# Designing a nanobody against a DUF2577 family protein

An asparagine in a loop, next to a strand of alternating hydrophobic and acidic residues, marks the site on this target, a DUF2577 family protein from Eubacteriales. The starting nanobody meets it mainly through CDR3, its third antigen-binding loop.

Target sequence: MEDNPYSSFWQAIRQEIAEQRIPANVTGTVTSAAPLKIKMGNIELDQNDVKVNALLRGDDALRLGDTVLMTPRGDQQLFYVLCKVVGA

Starting nanobody: QVQLVESGGGLVQAGGSLKVSCAASGRNTGFKTMAWFRQAPGKEREFVSGIYRDGSAKYADSVKGRFTISRDNTKNTVSLQMDSLKPEDTAVYYCAATKFRLGDDFRPSLFSYWGQGTQVTVSS

This is the structural model for those sequences.
């Protein structure tokens, strides 16, 4: 079941990571709450680029200026917004 | 799988005009940012112009007022109309695309897909 060691799938993943320099977990800054926009380095994500933790609502909703922790989906076409992060 | 194919390059006299085009084929993911870069012999690849899905555009200072970028989202094509061409515009022109909207820094490393390039030569 194992692909060969140079399978195009694994090669594409390594190349994508090196080209975009996106780590496994990344932070972003909320630049608009409605419509949702998040800046991740020089990349601007909109609501179609993310899925937000369902608990980030009401009192815990994302607000302008919030810093969030995100993780890319395996194909790196979408980012999961996991939580807010703050200074201690 | 996405393939970008440039066309429209050629030889033109200084002061003339040329239009280069780039067509994306394969699975279409709806690129939020597309751009043109160019590379002259012995020089580094440089940004020429970029365009977002909504049609808003950015230009390198060296081409502002002479070049016009446009895109057709239904055909997944981007075009660069180059007017008032100068010998220093001579280069291989590359089409590039990414699914994300980029901010102000259109660095080559931020683009996931590249064409093979088309030669533009401007004779004096």
């Amino acid at each position: 079941m194992e692909d060969n060691p140079y399978s195009s799938f694994w090669q594409a993943i390594r190349q994508e990571i090196a080209e975009q320099r996106i780590p496994a977990n990344v932070t972003g800054t909320v630049t608009s709450a409605a419509p949702l926009k998040i800046k991740m380095g020089n990349i601007e994500l909109d609501q179609n680029d993310v899925k937000v933790n369902a608990l980030l609502r009401g009192d815990d909703a994302l607000r302008l200026g919030d810093t969030v922790l995100m993780t890319p989906r395996g194909d790196q076409q979408l980012f999961y917004v996991l939580c807010k992060v703050v200074g201690a | 799988q996405v393939q970008l194919v440039e066309s429209g390059g050629g030889l033109v006299q200084a002061g003339g005009s040329l239009k280069v085009s780039c067509a994306a084929s394969g699975r279409n993911t709806g690129f939020k940012t597309m751009a043109w870069f160019r590379q002259a012999p012995g020089k580094e690849r440089e940004f020429v112009s970029g365009i977002y899905r909504d049609g808003s555009a950015k230009y390198a200072d060296s081409v502002k007022g002479r070049f016009t970028i446009s895109r057709d989202n239904t055909k997944n094509t981007v075009s660069l109309q180059m007017d008032s061409l100068k010998p220093e515009d001579t280069a291989v022109y590359y089409c590039a695309a990414t699914k994300f909207r980029l901010g102000d820094d259109f660095r080559p490393s931020l683009f996931s897909y590249w064409g093979q390039g088309t030669q533009v030569t401007v004779s004096s």

All structures and binding outcomes here are computed, and none is measured. Numbering runs sequentially along each chain and follows no antibody scheme. Every mutation is in the nanobody, and each mutant is made from and compared with the working design, the best one so far.

1. Lys99 in CDR3 lies against the target's Gln77 and hydrogen bonds to its backbone. What does Lys99Thr do? Prediction: Expected binding is about the same, so the starting design stays. Threonine also hydrogen bonds to Gln77, which suggests that a short polar side chain can stand in for the long, charged one.

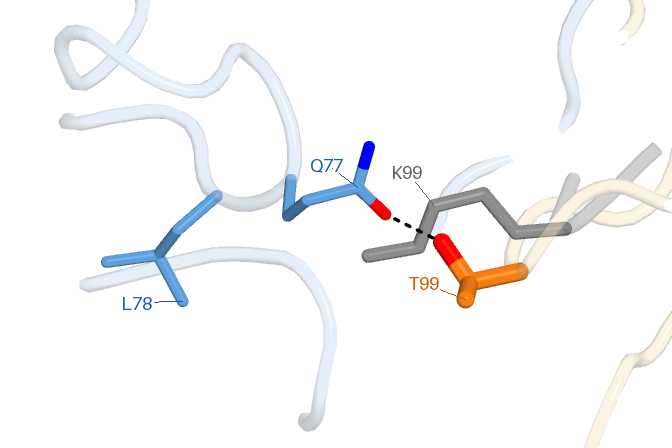
Lys99Thr beside target Gln77 and Leu78, with the old side chain gray, the new one orange and target residues blue. Only one of the repeated predictions is pictured each time, with dashes for its possible hydrogen bonds; some don't hold up in repeat predictions, and the text doesn't count them.

2. Asp104 makes a backbone hydrogen bond to the loop asparagine, target Asn42. How does Asp104Ser fare? Prediction: It comes out level with the working design and is not kept. Serine preserves the bond, as one would expect of a contact made through the main chain.

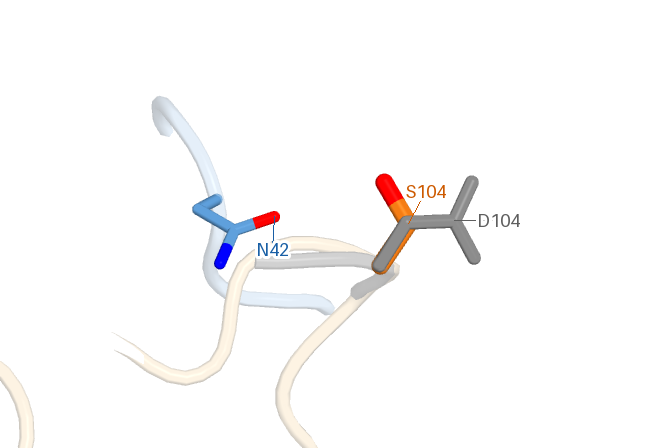
Asp104Ser next to the target's Asn42.

3. Lys32 in CDR1 forms salt bridges with the target's Asp46 and Asp49. What follows from Lys32Tyr? Prediction: This mutant is expected to be a weaker binder, and lysine stays. Its placement on the target is uncertain, but a neutral ring cannot supply the positive charge that paired with the aspartates, which probably explains the loss.

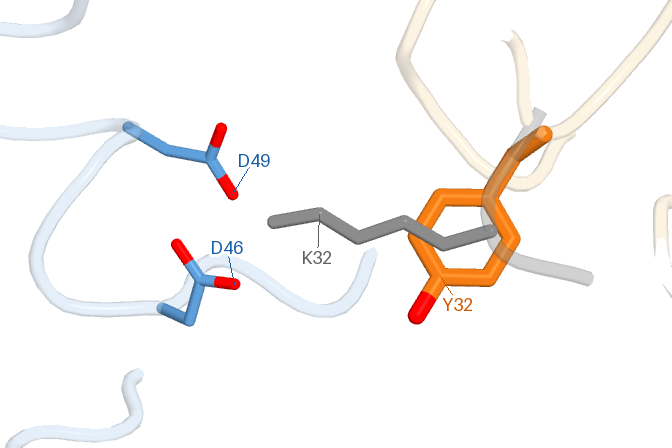
Lys32Tyr with target Asp46 and Asp49.

4. Phe100 rests on the target's Ile43, Leu45 and Phe79. What is the effect of Phe100Arg? Prediction: The mutation is predicted to diminish binding and is dropped. No reliable complex emerges. These target side chains form a hydrophobic patch, likely a poor setting for a charged group that needs water or polar partners.

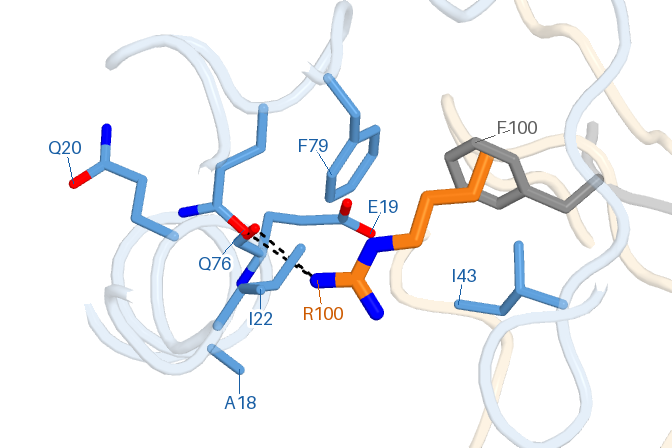
Phe100Arg with target residues including Ile43, Gln76 and Phe79.

5. Asp104 reaches target Asn42 through its backbone. What happens when Asp104Gly removes the side chain? Prediction: Modelled binding hardly changes, and the working design stands. The mutant's position is too uncertain to tell whether the hydrogen bond survives. Together with the serine result, this suggests that the carboxylate contributes little.

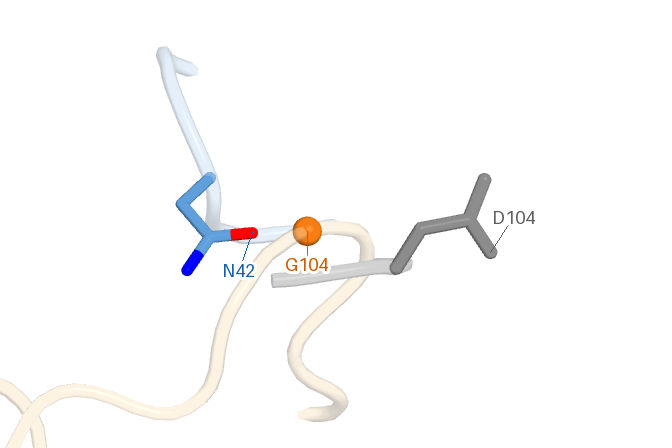
Asp104Gly beside target Asn42.

6. Phe100 covers the target's hydrophobic patch, while Leu110 leans on target Asn42. Where does Phe100Gly+Leu110Glu land? Prediction: It comes out behind and is set aside, with no dependable structure to inspect. Losing the ring is a plausible cause, although the new charge at position 110 could also matter.

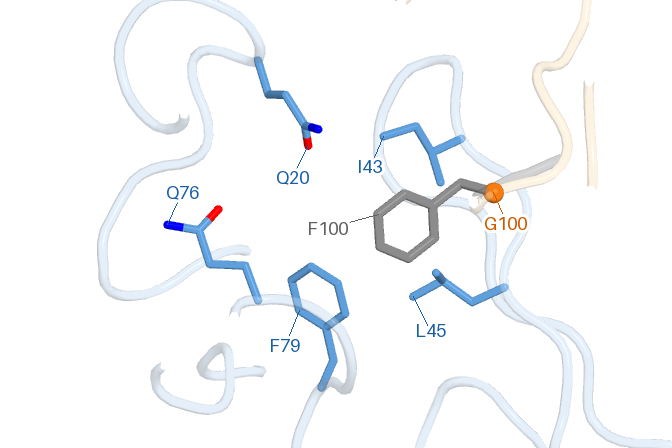
Phe100Gly, overlaid on the earlier design's pose, near target Ile43, Leu45 and Phe79.

7. Arg101 pairs backbone to backbone with the target's Glu44, lies along it and forms a salt bridge with it. What does Arg101Tyr bring? Prediction: A weaker binder is expected, so arginine remains. The new contacts cannot be assigned with confidence. Tyrosine could in principle make the same backbone bond, so the missing charge or the rigid ring is the likelier problem.

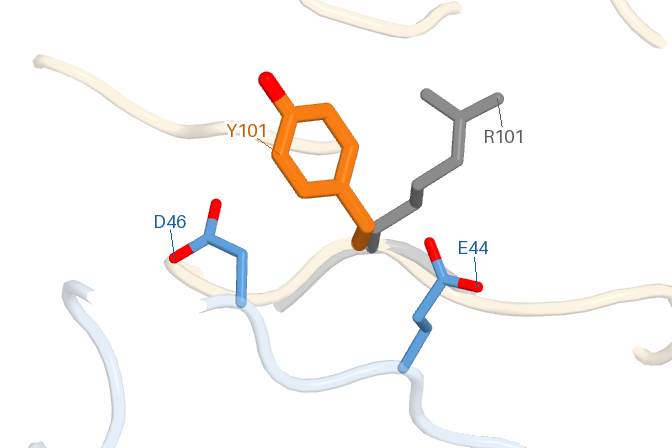
Arg101Tyr with the target's Glu44 and Asp46.

8. Ser109 has no lasting contact with the target, and Leu110 sits against target Asn42. How does Ser109Arg+Leu110His compare? Prediction: The two designs are about even in predicted binding, and neither mutation is retained. Arg109 finds no regular partner, while His110 both touches Asn42 and hydrogen bonds to it. That bond may only repay the cost of displacing water from the polar groups.

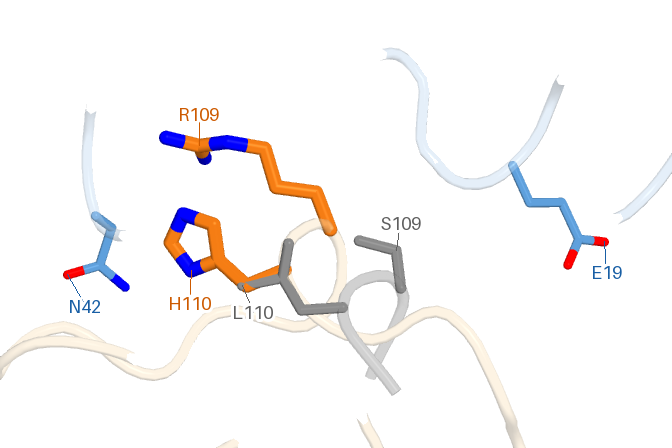
Ser109Arg+Leu110His with target Glu19 and Asn42.

9. Asp105 also makes a backbone hydrogen bond to target Asn42. What comes of lengthening it with Asp105Glu? Prediction: Binding is expected to stay much as it is, and aspartate is left in place. Glu105 keeps the bond, while the nanobody's Lys99 loses its hydrogen bond to the backbone of target Gln77, apparently at little cost.

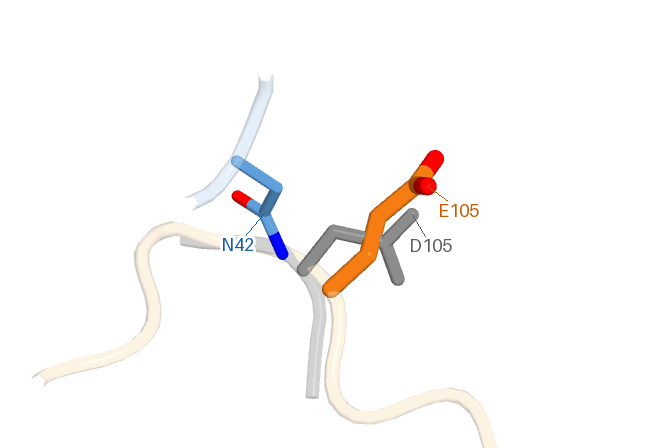
Asp105Glu near the target's Asn42.

10. Asp105 and Leu110 both meet target Asn42, by a backbone hydrogen bond and by packing, respectively. What about Asp105Asn+Leu110Ser? Prediction: The computed result is a near tie, leaving the working design as it is. Asn105 maintains the backbone bond, and Ser110 only grazes Asn42. Neither the charge at 105 nor the bulk at 110 seems essential here.

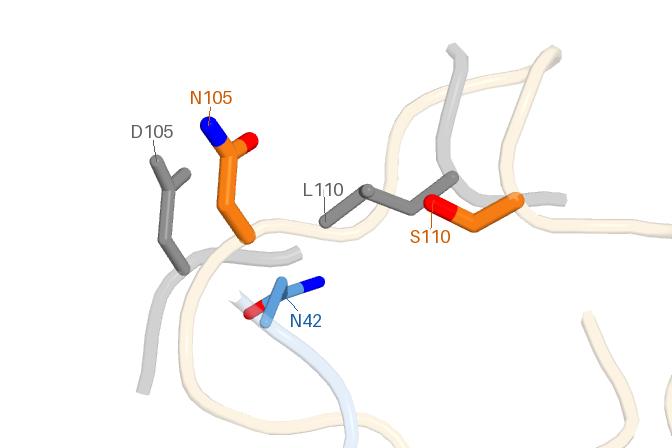
Asp105Asn+Leu110Ser around target Asn42.

11. Phe100 contacts target Ile43, Leu45 and Phe79, whereas Ser109 has no consistent partner. What is the result of Phe100Ala+Ser109Asn? Prediction: The pair is predicted to diminish binding and is discarded. No trustworthy arrangement is available. Alanine is probably too small to cover the patch, though this mutant cannot separate the two mutations.

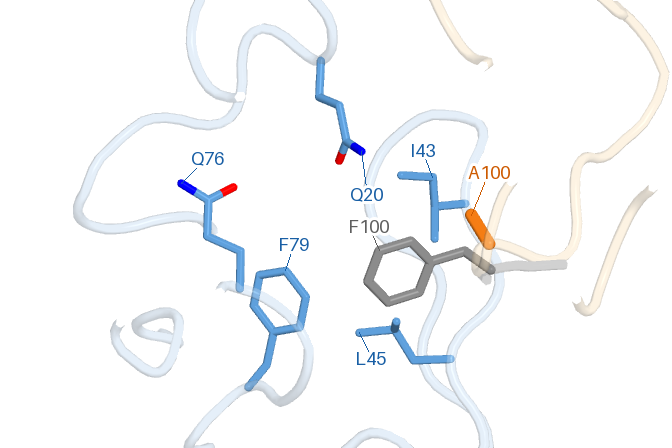
Phe100Ala, placed on the earlier design's pose, with target residues including Ile43, Leu45 and Phe79.

12. Gly103 shares a backbone-to-backbone hydrogen bond with target Asn42. What does Gly103Leu change? Prediction: The mutant is expected to be a stronger binder and becomes the working design. Leu103 keeps the bond and adds packing against the target's Lys39, Asn42, Ile43 and Glu44. It likely helps by covering surface that glycine leaves bare, since even lysine and glutamate have nonpolar stretches for a leucine to rest on.

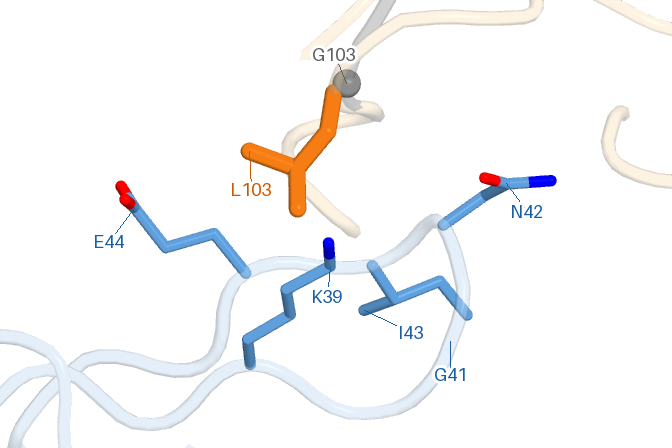
Gly103Leu among target Lys39, Gly41, Asn42, Ile43 and Glu44.

13. With Leu103 in place, the nanobody's Arg107 just brushes target Asn42. How does Arg107Asn perform? Prediction: It makes no appreciable difference to predicted binding and is not carried forward. Asn107 has no persistent target contact, suggesting that the arginine's light touch is worth little.

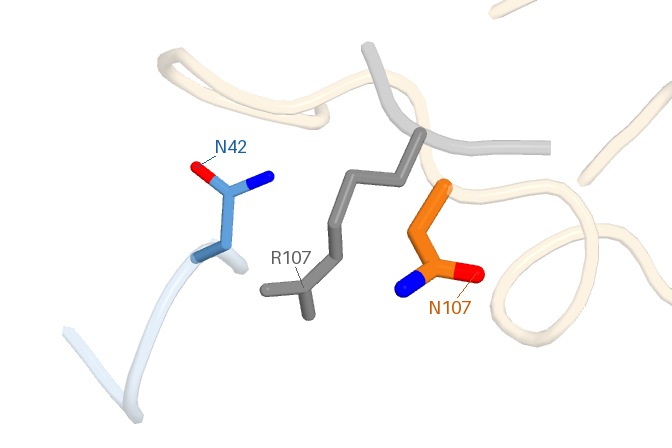
Arg107Asn and the target's Asn42.

14. Thr98 makes no stable contact with the target, and Lys99 lies against target Gln77. What happens with Thr98Phe+Lys99Thr? Prediction: This mutant comes out far ahead in the prediction, and both mutations join Leu103 in the working design. Phe98 settles onto target Ile43, Thr99 skims target Gln76 and Gln77, and Asn28 in CDR1 now meets Gln77. Because Lys99Thr alone is neutral in the starting design, the added hydrophobic contact is the likeliest explanation. Thr98Phe is never tested alone, however, so the two may act together.

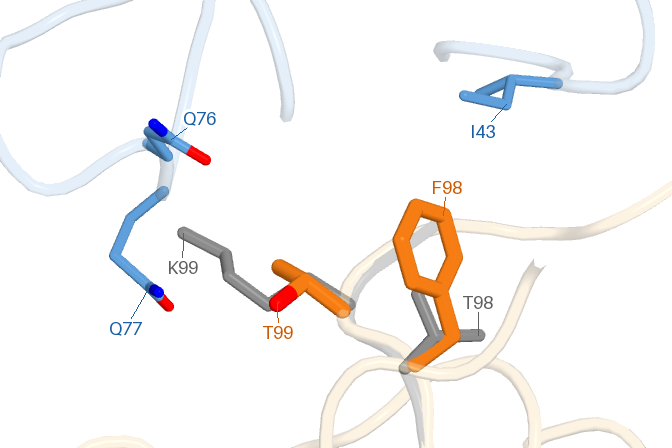
Thr98Phe+Lys99Thr with target Ile43, Gln76 and Gln77, the earlier nanobody overlaid on the mutant's pose.

15. Phe100 now nestles among the target's Ile43, Leu45, Asp49, Gln77, Leu78 and Phe79. What does Phe100Ala do by itself? Prediction: A far weaker binder is expected, so phenylalanine stays. The mutant has no well-defined position on the target. This time the loss belongs to position 100 alone, most likely because a methyl group cannot fill the space that the ring occupies.

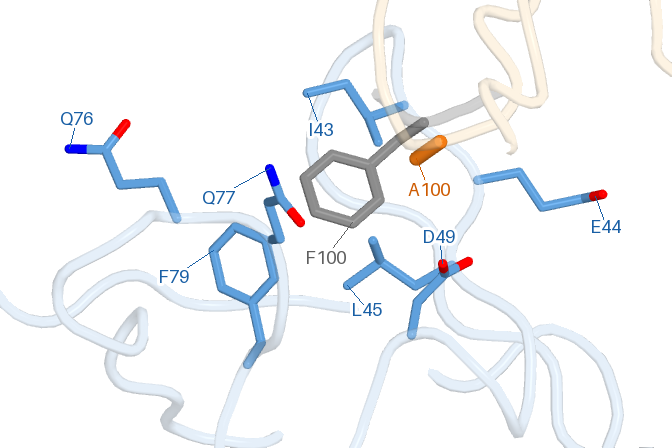
Phe100Ala with target residues including Ile43, Leu45, Asp49, Gln77 and Phe79.

16. Thr99 lightly touches target Gln76 and Gln77, and Asp105 now has only a glancing contact with target Asn42. Where does Thr99Asn+Asp105Asn stand? Prediction: It falls behind in the prediction and is not adopted. Asn99 hydrogen bonds to the backbone of Gln76, Asn105 has no regular contact, and the nanobody shifts on the target. The shift may cost more than the new bond provides, but the contacts do not establish which mutation is responsible.

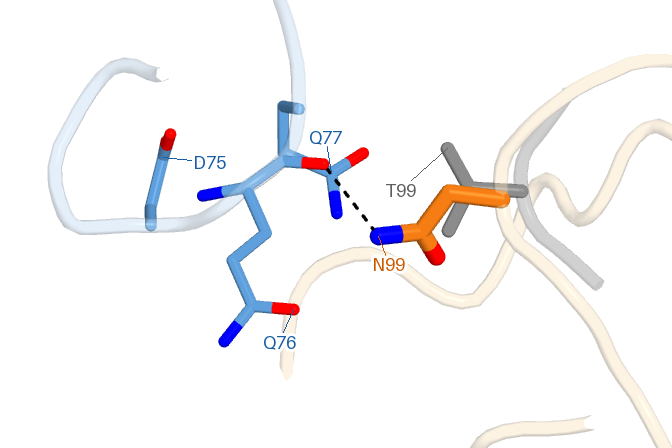
Thr99Asn beside target Asp75, Gln76 and Gln77.

17. Pro108 has no sustained target contact, and Leu110 now scarcely reaches target Asn42. What follows from Pro108Val+Leu110Asp? Prediction: The pair is predicted to boost binding, and both enter the working design. Asp110 hydrogen bonds to Asn42, while Val108 still has no steady partner. A short carboxylate suits an asparagine amide, but His110 also bonds to Asn42 in mutant 8 without a gain. The bond's geometry, or the freedom that replacing proline gives the loop, may therefore matter too.

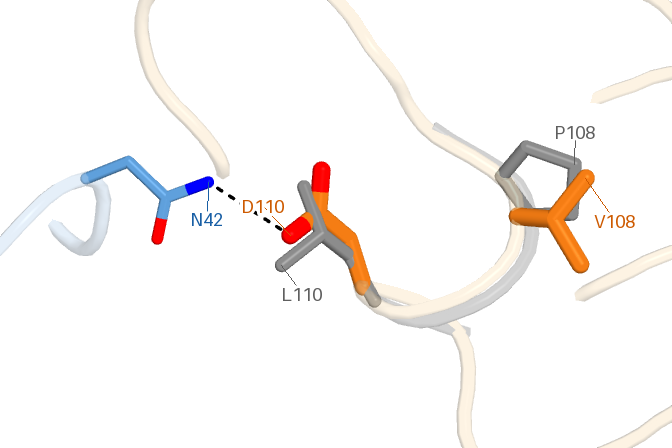
Pro108Val+Leu110Asp with the target's Asn42.

18. Leu102 makes only faint contact with target Asn42 and Ile43. What is the effect of Leu102Gly? Prediction: The mutation is predicted to diminish binding sharply and is rejected. Gly102 still grazes Asn42, and the nanobody's Asp105 even regains its backbone hydrogen bond to that residue, so the contacts do not explain the loss. Leucine may support the shape of CDR3, which a flexible glycine could loosen.

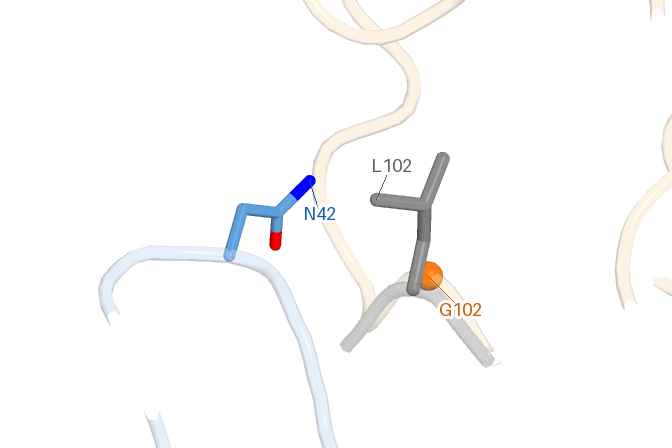
Leu102Gly near target Asn42, with the earlier nanobody superimposed on the mutant's pose.

The best design overall carries Thr98Phe+Lys99Thr+Gly103Leu+Pro108Val+Leu110Asp. It is expected to be a far stronger binder than the starting nanobody, and its interface is modelled with confidence.

Final nanobody: QVQLVESGGGLVQAGGSLKVSCAASGRNTGFKTMAWFRQAPGKEREFVSGIYRDGSAKYADSVKGRFTISRDNTKNTVSLQMDSLKPEDTAVYYCAAFTFRLLDDFRVSDFSYWGQGTQVTVSS

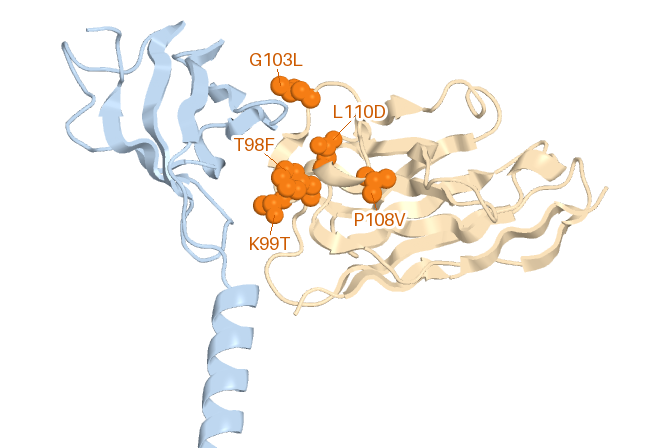
The whole final complex, with the target pale blue, the nanobody pale orange and side chains that differ from the start as orange spheres.

Against this target, the predictions favor broad hydrophobic coverage of the surface around its Ile43. The nanobody's Phe100 sits on target Ile43, Leu45 and Phe79, and Leu103 extends the coverage toward target Lys39 and Glu44. Phe98 adds a ring against Ile43 and is favored together with Thr99, which, like Asn28, rests on target Gln77.

Around that core, the predictions favor positive side chains facing the target's acids: Lys32 for Asp46 and Asp49, and Arg101 for Glu44. The backbones of nanobody residues 101 and 103 pair with target Glu44 and Asn42, and Asp110, favored together with Val108, adds a further hydrogen bond to Asn42. Nanobody positions 104, 105 and 107 tolerate the single mutations tried but gain nothing from them. The changes to avoid are shrinking or charging Phe100, trading Lys32 or Arg101 for tyrosine, and replacing Leu102 with glycine, however little that leucine appears to touch the target.